Review of a minibinder against an Actinomycetes cupin domain-containing protein

The binder covered a surface made largely of loops, with short helical stretches and a little strand, where acidic side chains lay among hydrophobic and aromatic ones. The target was a cupin domain-containing protein from Actinomycetes, and the binder was a helical minibinder of 94 residues. Every structure and binding outcome here was predicted by computation, and none came from an assay.

Target sequence: MEILPEGNKDYVYGGRFTGTVQLEMIIEAATESLADVPNLGAVDVARIHHKDGAVTHWHTHPGGQILTLAAGVGRVGSDEGTTTGILPGTVIRTEPNERHWHGADEGSDCVWHSVVWGVTDWSDDNPLEGK

Starting binder sequence: SFRDPRNPEELIRFLHEATREAKRAGGPKAAAYNVLEQIAERIIRRRRRAEAEGKVARVSKKEREVILRLLRQVDPDATEDDVREFIRILGVPV

This is the structural model for those sequences.
């Protein structure tokens, strides 16, 4: 059993998020596990800090994702629609290879705790563009 | 090519665009570029964490073997020298 410390908050770059997002990696999958497709043994645990309505672009995970809202007000989306006004304590599960996005609700900050199985497949599609 | 970038930001940008381009083409290289990009980001984060602690980040032999395998999926002529250069560009001693 291991009690893990806080991670470093790293600014994220390029094509994956709108606005300001910091990634706090808590558990980082071993590099060796990333190359075996599907890379379901690659498990990352992170706190994702979203500012002022910032969200991810559309993406998928080969083994799915579990998101727990830890602070603030969240929003999420899938091909089935968008849910806003999400409050702390809410748990979201995405299915393997399900297109989705997540982040802070409009005008809000939030913190998502994230568990991801496999190497994320990012789209350049901004879920807020064209709205 | 992956040999052209001279610093971490240029390498990440190249890999990001190569992933996008490979996806449009529909070939097998997209997965390799996508994983290489995320490995590069992880190495950059590892380096930053080590520097904050007054330490030097390393990339293990097993990790170098994975990088070589992935580089060979996008360029069959890739060598161990290409892996060493990939790591050096990211700011980690080889």
């Amino acid at each position: 059993m291991e009690i893990l410390p806080e991670g470093n908050k790293d600014y994220v770059y390029g094509g994956r998020f709108t606005g300001t997002v910091q990634l706090e990696m808590i558990i980082e999958a071993a590099t060796e596990s990333l190359a075996d497709v599907p890379n379901l043994g690659a498990v990352d645990v992170a706190r994702i800090h979203h500012k002022d309505g910032a969200v991810t672009h559309w993406h998928t995970h080969p083994g799915g994702q579990i998101l727990t809202l830890a602070a603030g007000v969240g929003r999420v989306g899938s091909d089935e629609g968008t849910t806003t006004g999400i409050l702390p304590g809410t748990v979201i599960r995405t299915e393997p290879n399900e297109r989705h996005w997540h982040g802070a609700d409009e005008g809000s900050d939030c913190v998502w705790h994230s568990v991801v199985w496999g190497v994320t497949d990012w789209s350049d599609d901004n879920p807020l563009e064209g709205k | 090519s992956f040999r052209d970038p001279r610093n971490p930001e240029e390498l990440i940008r190249f890999l990001h665009e190569a992933t996008r381009e490979a996806k449009r083409a529909g070939g097998p290289k997209a997965a390799a570029y996508n994983v290489l990009e995320q490995i590069a980001e992880r190495i950059i984060r590892r380096r930053r964490r080590a520097e904050a602690e007054g330490k030097v980040a390393r990339v293990s032999k097993k990790e170098r073997e994975v990088i070589l395998r992935l580089l060979r999926q996008v360029d069959p002529d890739a060598t161990e020298d290409d892996v060493r250069e990939f790591i050096r560009i990211l700011g980690v001693p080889v």

In the starting model, the binder's first helix met target residues Asp121, Trp122 and Asp124. Its second helix ran past the target's Arg16, Glu28, Leu34 and Val119, and its third lay along the stretch from Thr31 to Asp36. A script chose the binder mutations, and each candidate was built on the best design so far, the incumbent.

The binder bearing R42V was predicted to stick to the target far worse than the starting design, which remained the incumbent. Binder Arg42 had rested against the target's Glu28 and Leu34, hydrogen-bonded to the Ala29 backbone and formed a salt bridge with Asp44. With valine, no reliable complex emerged. A short, uncharged side chain presumably could not serve this acidic site.

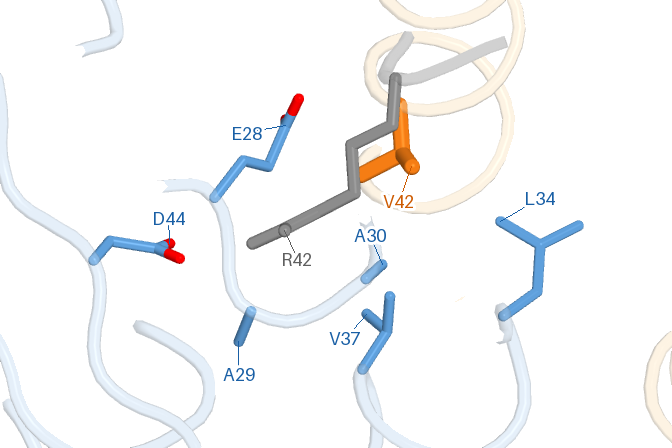
R42V near target Glu28, Ala29, Leu34 and Asp44, with the old side chain gray, the new one orange and target residues blue. Only one of the repeated predictions is pictured each time, with dashes for its possible hydrogen bonds; the text counts only contacts that most of the models share.

The V35L variant was set against the incumbent, and its predicted binding was about the same, so it was not kept. Leucine touched the target's Leu34 and Val119 just as valine had, suggesting that this hydrophobic patch accepted either. Elsewhere, binder Ile39 lost target Leu34, and binder Arg69 lost its salt bridge to target Asp36.

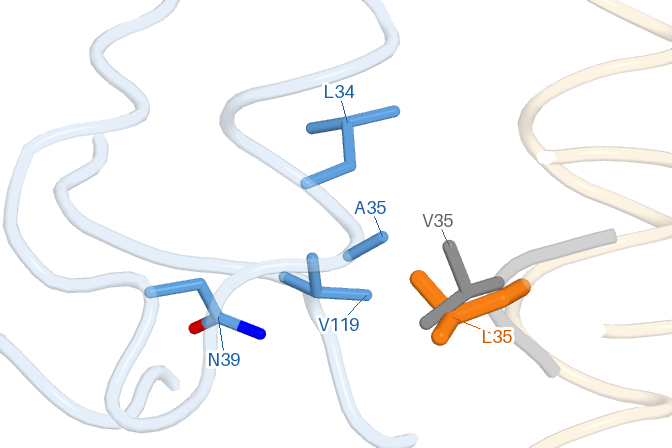
V35L beside target Leu34 and Val119.

For predicted binding, A18L/R20E/K23Q was roughly neutral and was left behind. Binder position 18 made no lasting contact either way. Binder Glu20 put a like charge beside target Asp124, where arginine had formed a salt bridge. Binder Gln23 kept lysine's hydrogen bond to the target's Trp122 backbone but gave up the salt bridge to Asp121. These peripheral charge pairs therefore seemed dispensable.

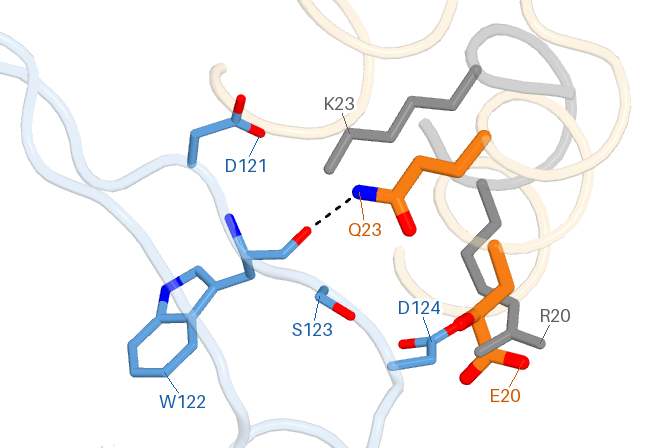
R20E and K23Q near target Asp121, Trp122 and Asp124.

The binder carrying R42K was predicted to hold the target better and became the incumbent. Lysine preserved the contacts with the target's Ala29 backbone and Leu34, traded the Asp44 salt bridge for one with Glu28, and touched Thr31. Binder Arg45 also reached target Met25, although binder Ile39 lost target Leu34. Taken with the valine result, this suggested that the site wanted a long, positive side chain.

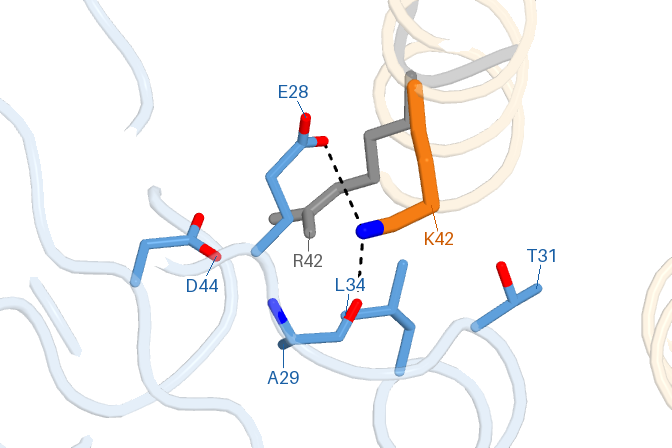
R42K among target Glu28, Ala29, Thr31, Leu34 and Asp44.

Compared with the new incumbent, K23F/R49D showed far inferior computed binding and was dropped. It gave no trustworthy arrangement on the target. Binder Lys23 had engaged target Asp121 and Trp122, while binder Arg49 had paired with target Glu28. An aspartate facing that glutamate could have been repulsive, but the phenylalanine, unable to hydrogen-bond through its side chain, might have shared the blame.

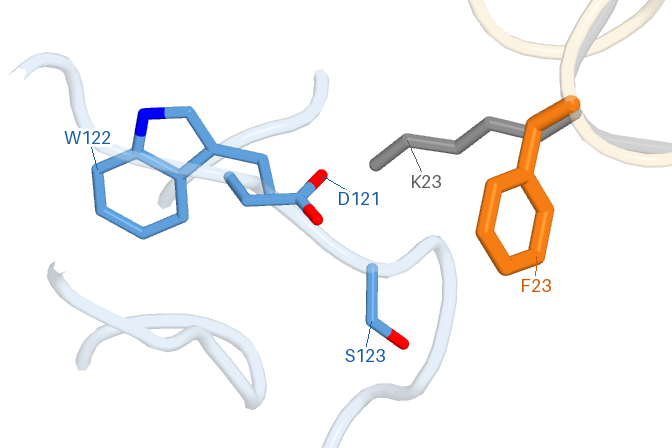
K23F, laid onto the earlier design's pose, near target Asp121 and Trp122.

I44L/R45Q was strongly detrimental to modelled binding and was discarded. Binder Ile44 had only grazed target Tyr13, and leucine made no stable contact. Binder Arg45 had lain against the target's Asp10 and Met25 and paired with Glu28, whereas glutamine merely brushed Asp10 and Tyr11. Losing the arginine's reach and charge was the likelier cause, although neither mutation was tested alone.

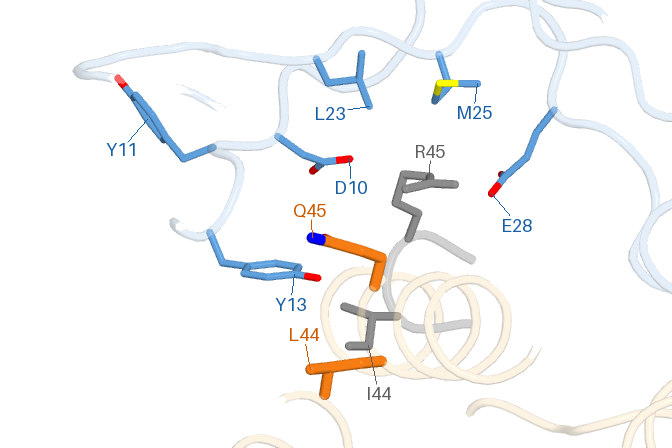
I44L and R45Q near target Asp10, Tyr11, Tyr13, Met25 and Glu28.

With I39P/E63L, the binder was expected to stick far less well, and the incumbent stood. Binder Ile39 and Glu63 had both touched target Thr31, the glutamate also through a hydrogen bond, and the variant could not be placed with confidence. Proline probably disturbed the second helix, and leucine could not supply that hydrogen bond, so either might have been responsible.

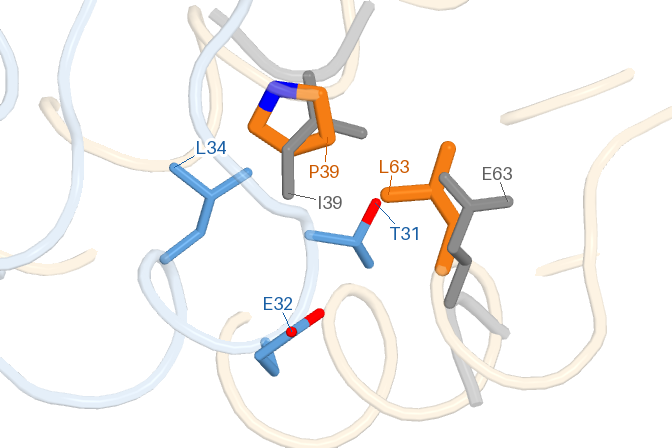
I39P and E63L near target Thr31, Glu32 and Leu34.

The I39V/R49Y variant proved inferior to the incumbent in predicted binding and was set aside. Binder Val39 still touched target Thr31. Binder Tyr49 lay against target Asn8 and hydrogen-bonded to its backbone, replacing arginine's salt bridge to Glu28. Binder Gln38 also lost target Val119. The new contacts may not have repaid the lost charge, though the smaller valine could have contributed.

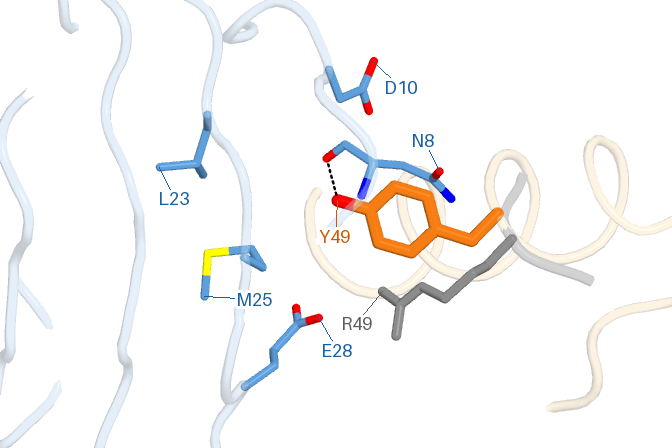
R49Y near target Asn8, Asp10, Met25 and Glu28.

As far as predicted binding went, K23V/R48K/V66D was severely detrimental and was not retained. No dependable complex was obtained. Binder Lys23 had held target Asp121 and Trp122, binder Arg48 had bonded with target Asp10 and Tyr13, and binder Val66 had nestled against target Thr31, Glu32 and Ala35. Aspartate in that partly hydrophobic spot, beside a glutamate, was a plausible culprit, but the three effects could not be separated.

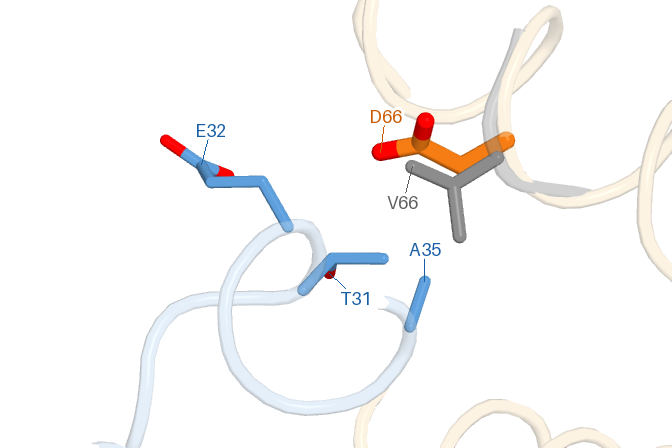
V66D beside target Thr31, Glu32 and Ala35.

The binder bearing R45L/R49L was computed to grip the target far worse and went no further. Binder Leu45 kept contact with target Asp10 but not Met25, and binder Leu49 found no steady partner. Neither could replace the arginines' salt bridges to target Glu28. Like the earlier candidates altered at these positions, this one suggested that the end of the second helix needed positive charge.

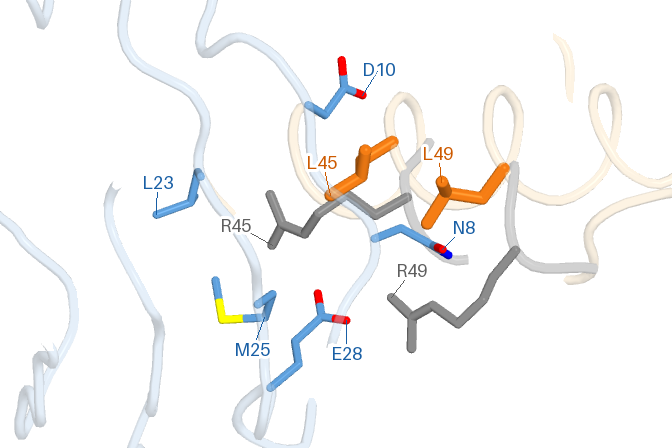
R45L and R49L near target Asp10, Met25 and Glu28.

Set against the incumbent, R13E/Q38N/K42R had superior predicted binding and took its place. Binder position 13 had no persistent contact before or after, and binder Asn38 touched target Val119 as glutamine had. The restored binder Arg42 formed salt bridges with both target Glu28 and Asp44, still holding Ala29 and Leu34. Binder His16 gained target Trp122, while binder Arg20 shifted from target Asp124 to the Ser123 backbone. Since lysine had earlier beaten arginine, the gain could not simply be credited to position 42.

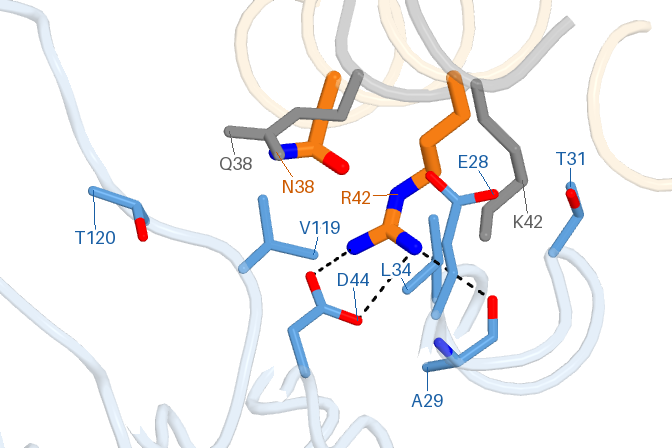
Q38N and K42R near target Glu28, Ala29, Leu34, Asp44 and Val119.

A31E/E41M was about neutral for modelled binding, so the incumbent stayed. Binder Glu31 settled against target Val37, which alanine had scarcely reached. Binder Met41 remained against target Arg16 but could not form glutamate's salt bridge. That bridge may have mattered little, or the two mutations may have offset each other.

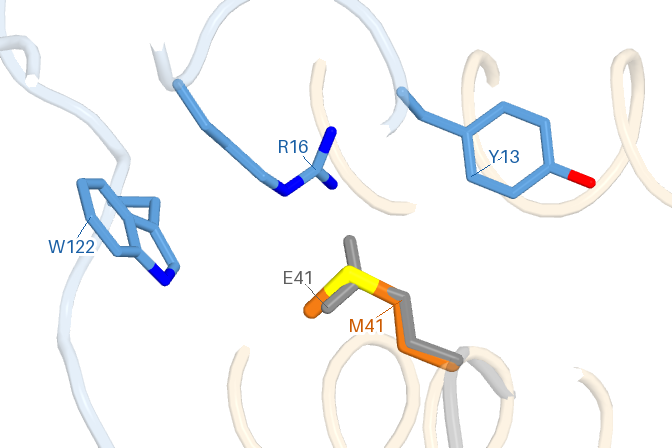
E41M near target Tyr13, Arg16 and Trp122.

The binder carrying T19I/E41M was predicted to stick about as well as the incumbent and was not adopted. Binder Thr19 had skimmed target Ser123, and isoleucine had no regular contact. This time binder Met41 left target Arg16 for Tyr13, while binder Arg20 recovered its salt bridge to target Asp124. A second level result with methionine suggested that position 41 did not require a charge.

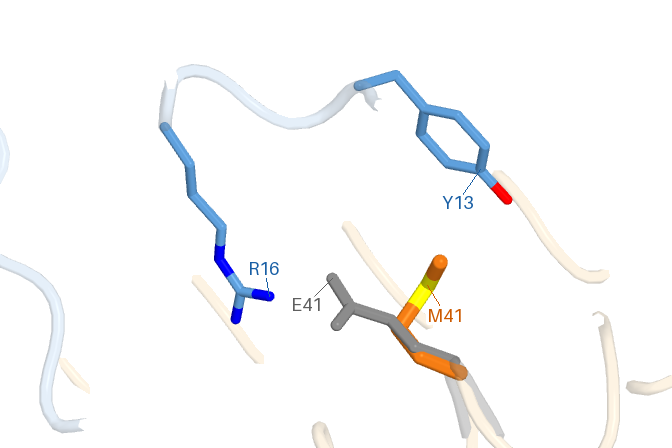
E41M between target Tyr13 and Arg16.

The P5S/L11Q variant was found superior in computed binding and became the incumbent. Neither binder position, one in a loop and one in the first helix, held a contact with the target before or after. However, binder Glu13 and His16 now lay against target Tyr13, and His16 hydrogen-bonded to target Asp124, leaving Gly15 and Trp122. The mutations may have reseated the first helix indirectly, but their own contacts did not explain the gain.

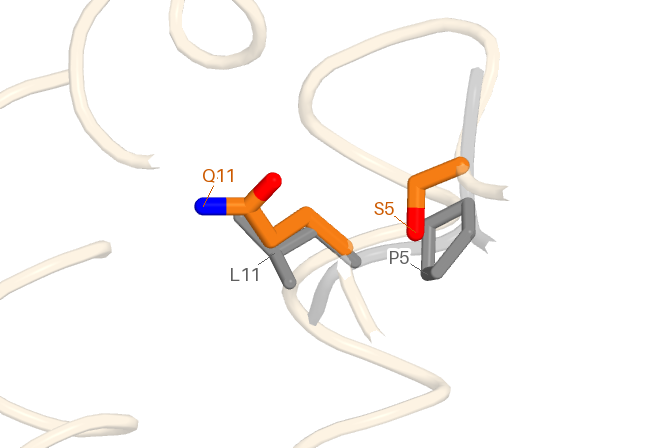
P5S and L11Q, with no target residue close enough to be drawn.

In terms of predicted binding, A31E was detrimental and was rejected. Binder Glu31 again made fuller contact with target Val37 than alanine had, but binder Glu13 and His16 lost target Tyr13, and binder Glu41 lost target Tyr11. The mutation had been tolerated alongside E41M in an earlier incumbent, so its cost seemed to depend on context, perhaps on having those tyrosine contacts to lose.

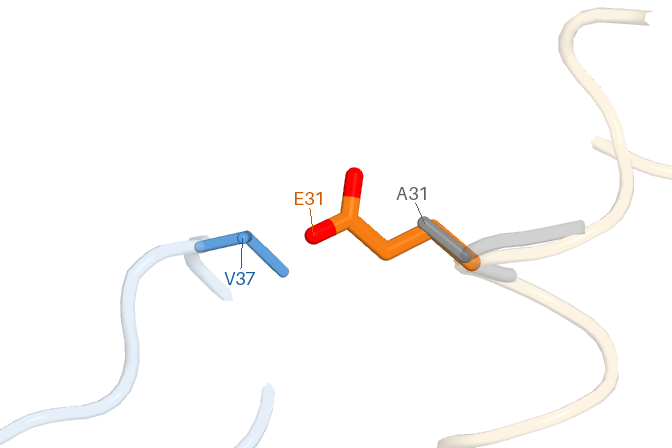
A31E beside target Val37.

The binder bearing A22G was expected to stick less well than the incumbent and was not kept. Neither residue had a sustained contact with the target, yet the same binder contacts with target Tyr11 and Tyr13 disappeared. Binder Ala31 and Asn34 gained contacts with target Val37 and Asp121, respectively. Glycine tends to destabilize helices and may have loosened the first one.

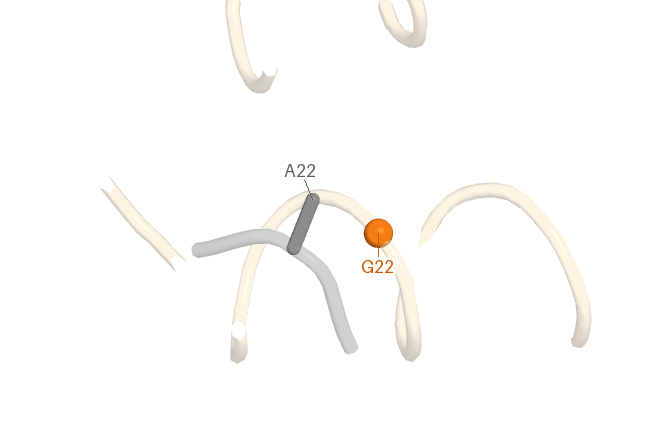
A22G, with no target residue near enough to be drawn.

The best design overall was the incumbent established by P5S/L11Q. It differed from the start by P5S/L11Q/R13E/Q38N, position 42 having returned to arginine. Its predicted binding was far better than the starting design's, and its interface was modelled with confidence.

Final binder sequence: SFRDSRNPEEQIEFLHEATREAKRAGGPKAAAYNVLENIAERIIRRRRRAEAEGKVARVSKKEREVILRLLRQVDPDATEDDVREFIRILGVPV

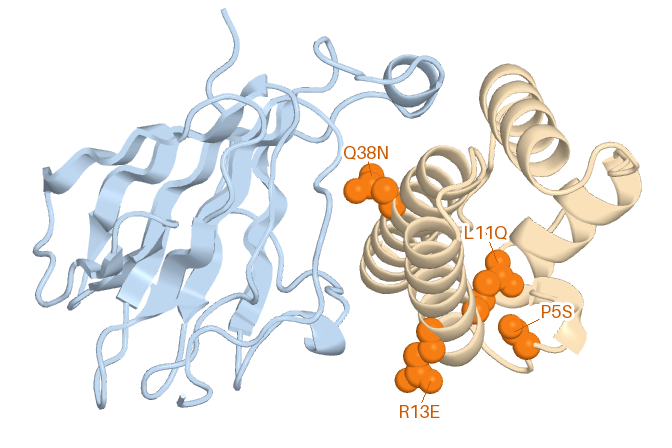
The whole final complex, with the target pale blue, the binder pale orange and side chains that differ from the start as orange spheres.

Above all, the predictions favored long, positive side chains on the binder's second helix, facing the target's Asp10, Glu28 and Asp44. Binder position 42 accepted arginine or lysine but not valine. Every candidate that replaced binder Arg45 or Arg49 fared worse, though always with another mutation present. In the best model, binder Arg45 paired with target Glu28, and binder Arg49 with target Asp10.

Around that center, the favored design placed hydrophobic binder residues 35, 39 and 66 against target Leu34, Thr31 and Ala35, with binder Glu63 hydrogen-bonded to target Thr31. It also covered target Tyr11 with binder Glu41, Ile44, Arg45 and Arg48, and target Tyr13 with binder Ile12, Glu13, His16 and Glu41. There appeared to be latitude for leucine at binder position 35, glutamate at 20, glutamine at 23 and methionine at 41. The predictions argued against glycine at binder position 22 and, in the best design, glutamate at 31. Less certainly, because they came only in combinations, they also disfavored proline at 39, leucine at 63, hydrophobic residues at 23, and aspartate at 49 or 66.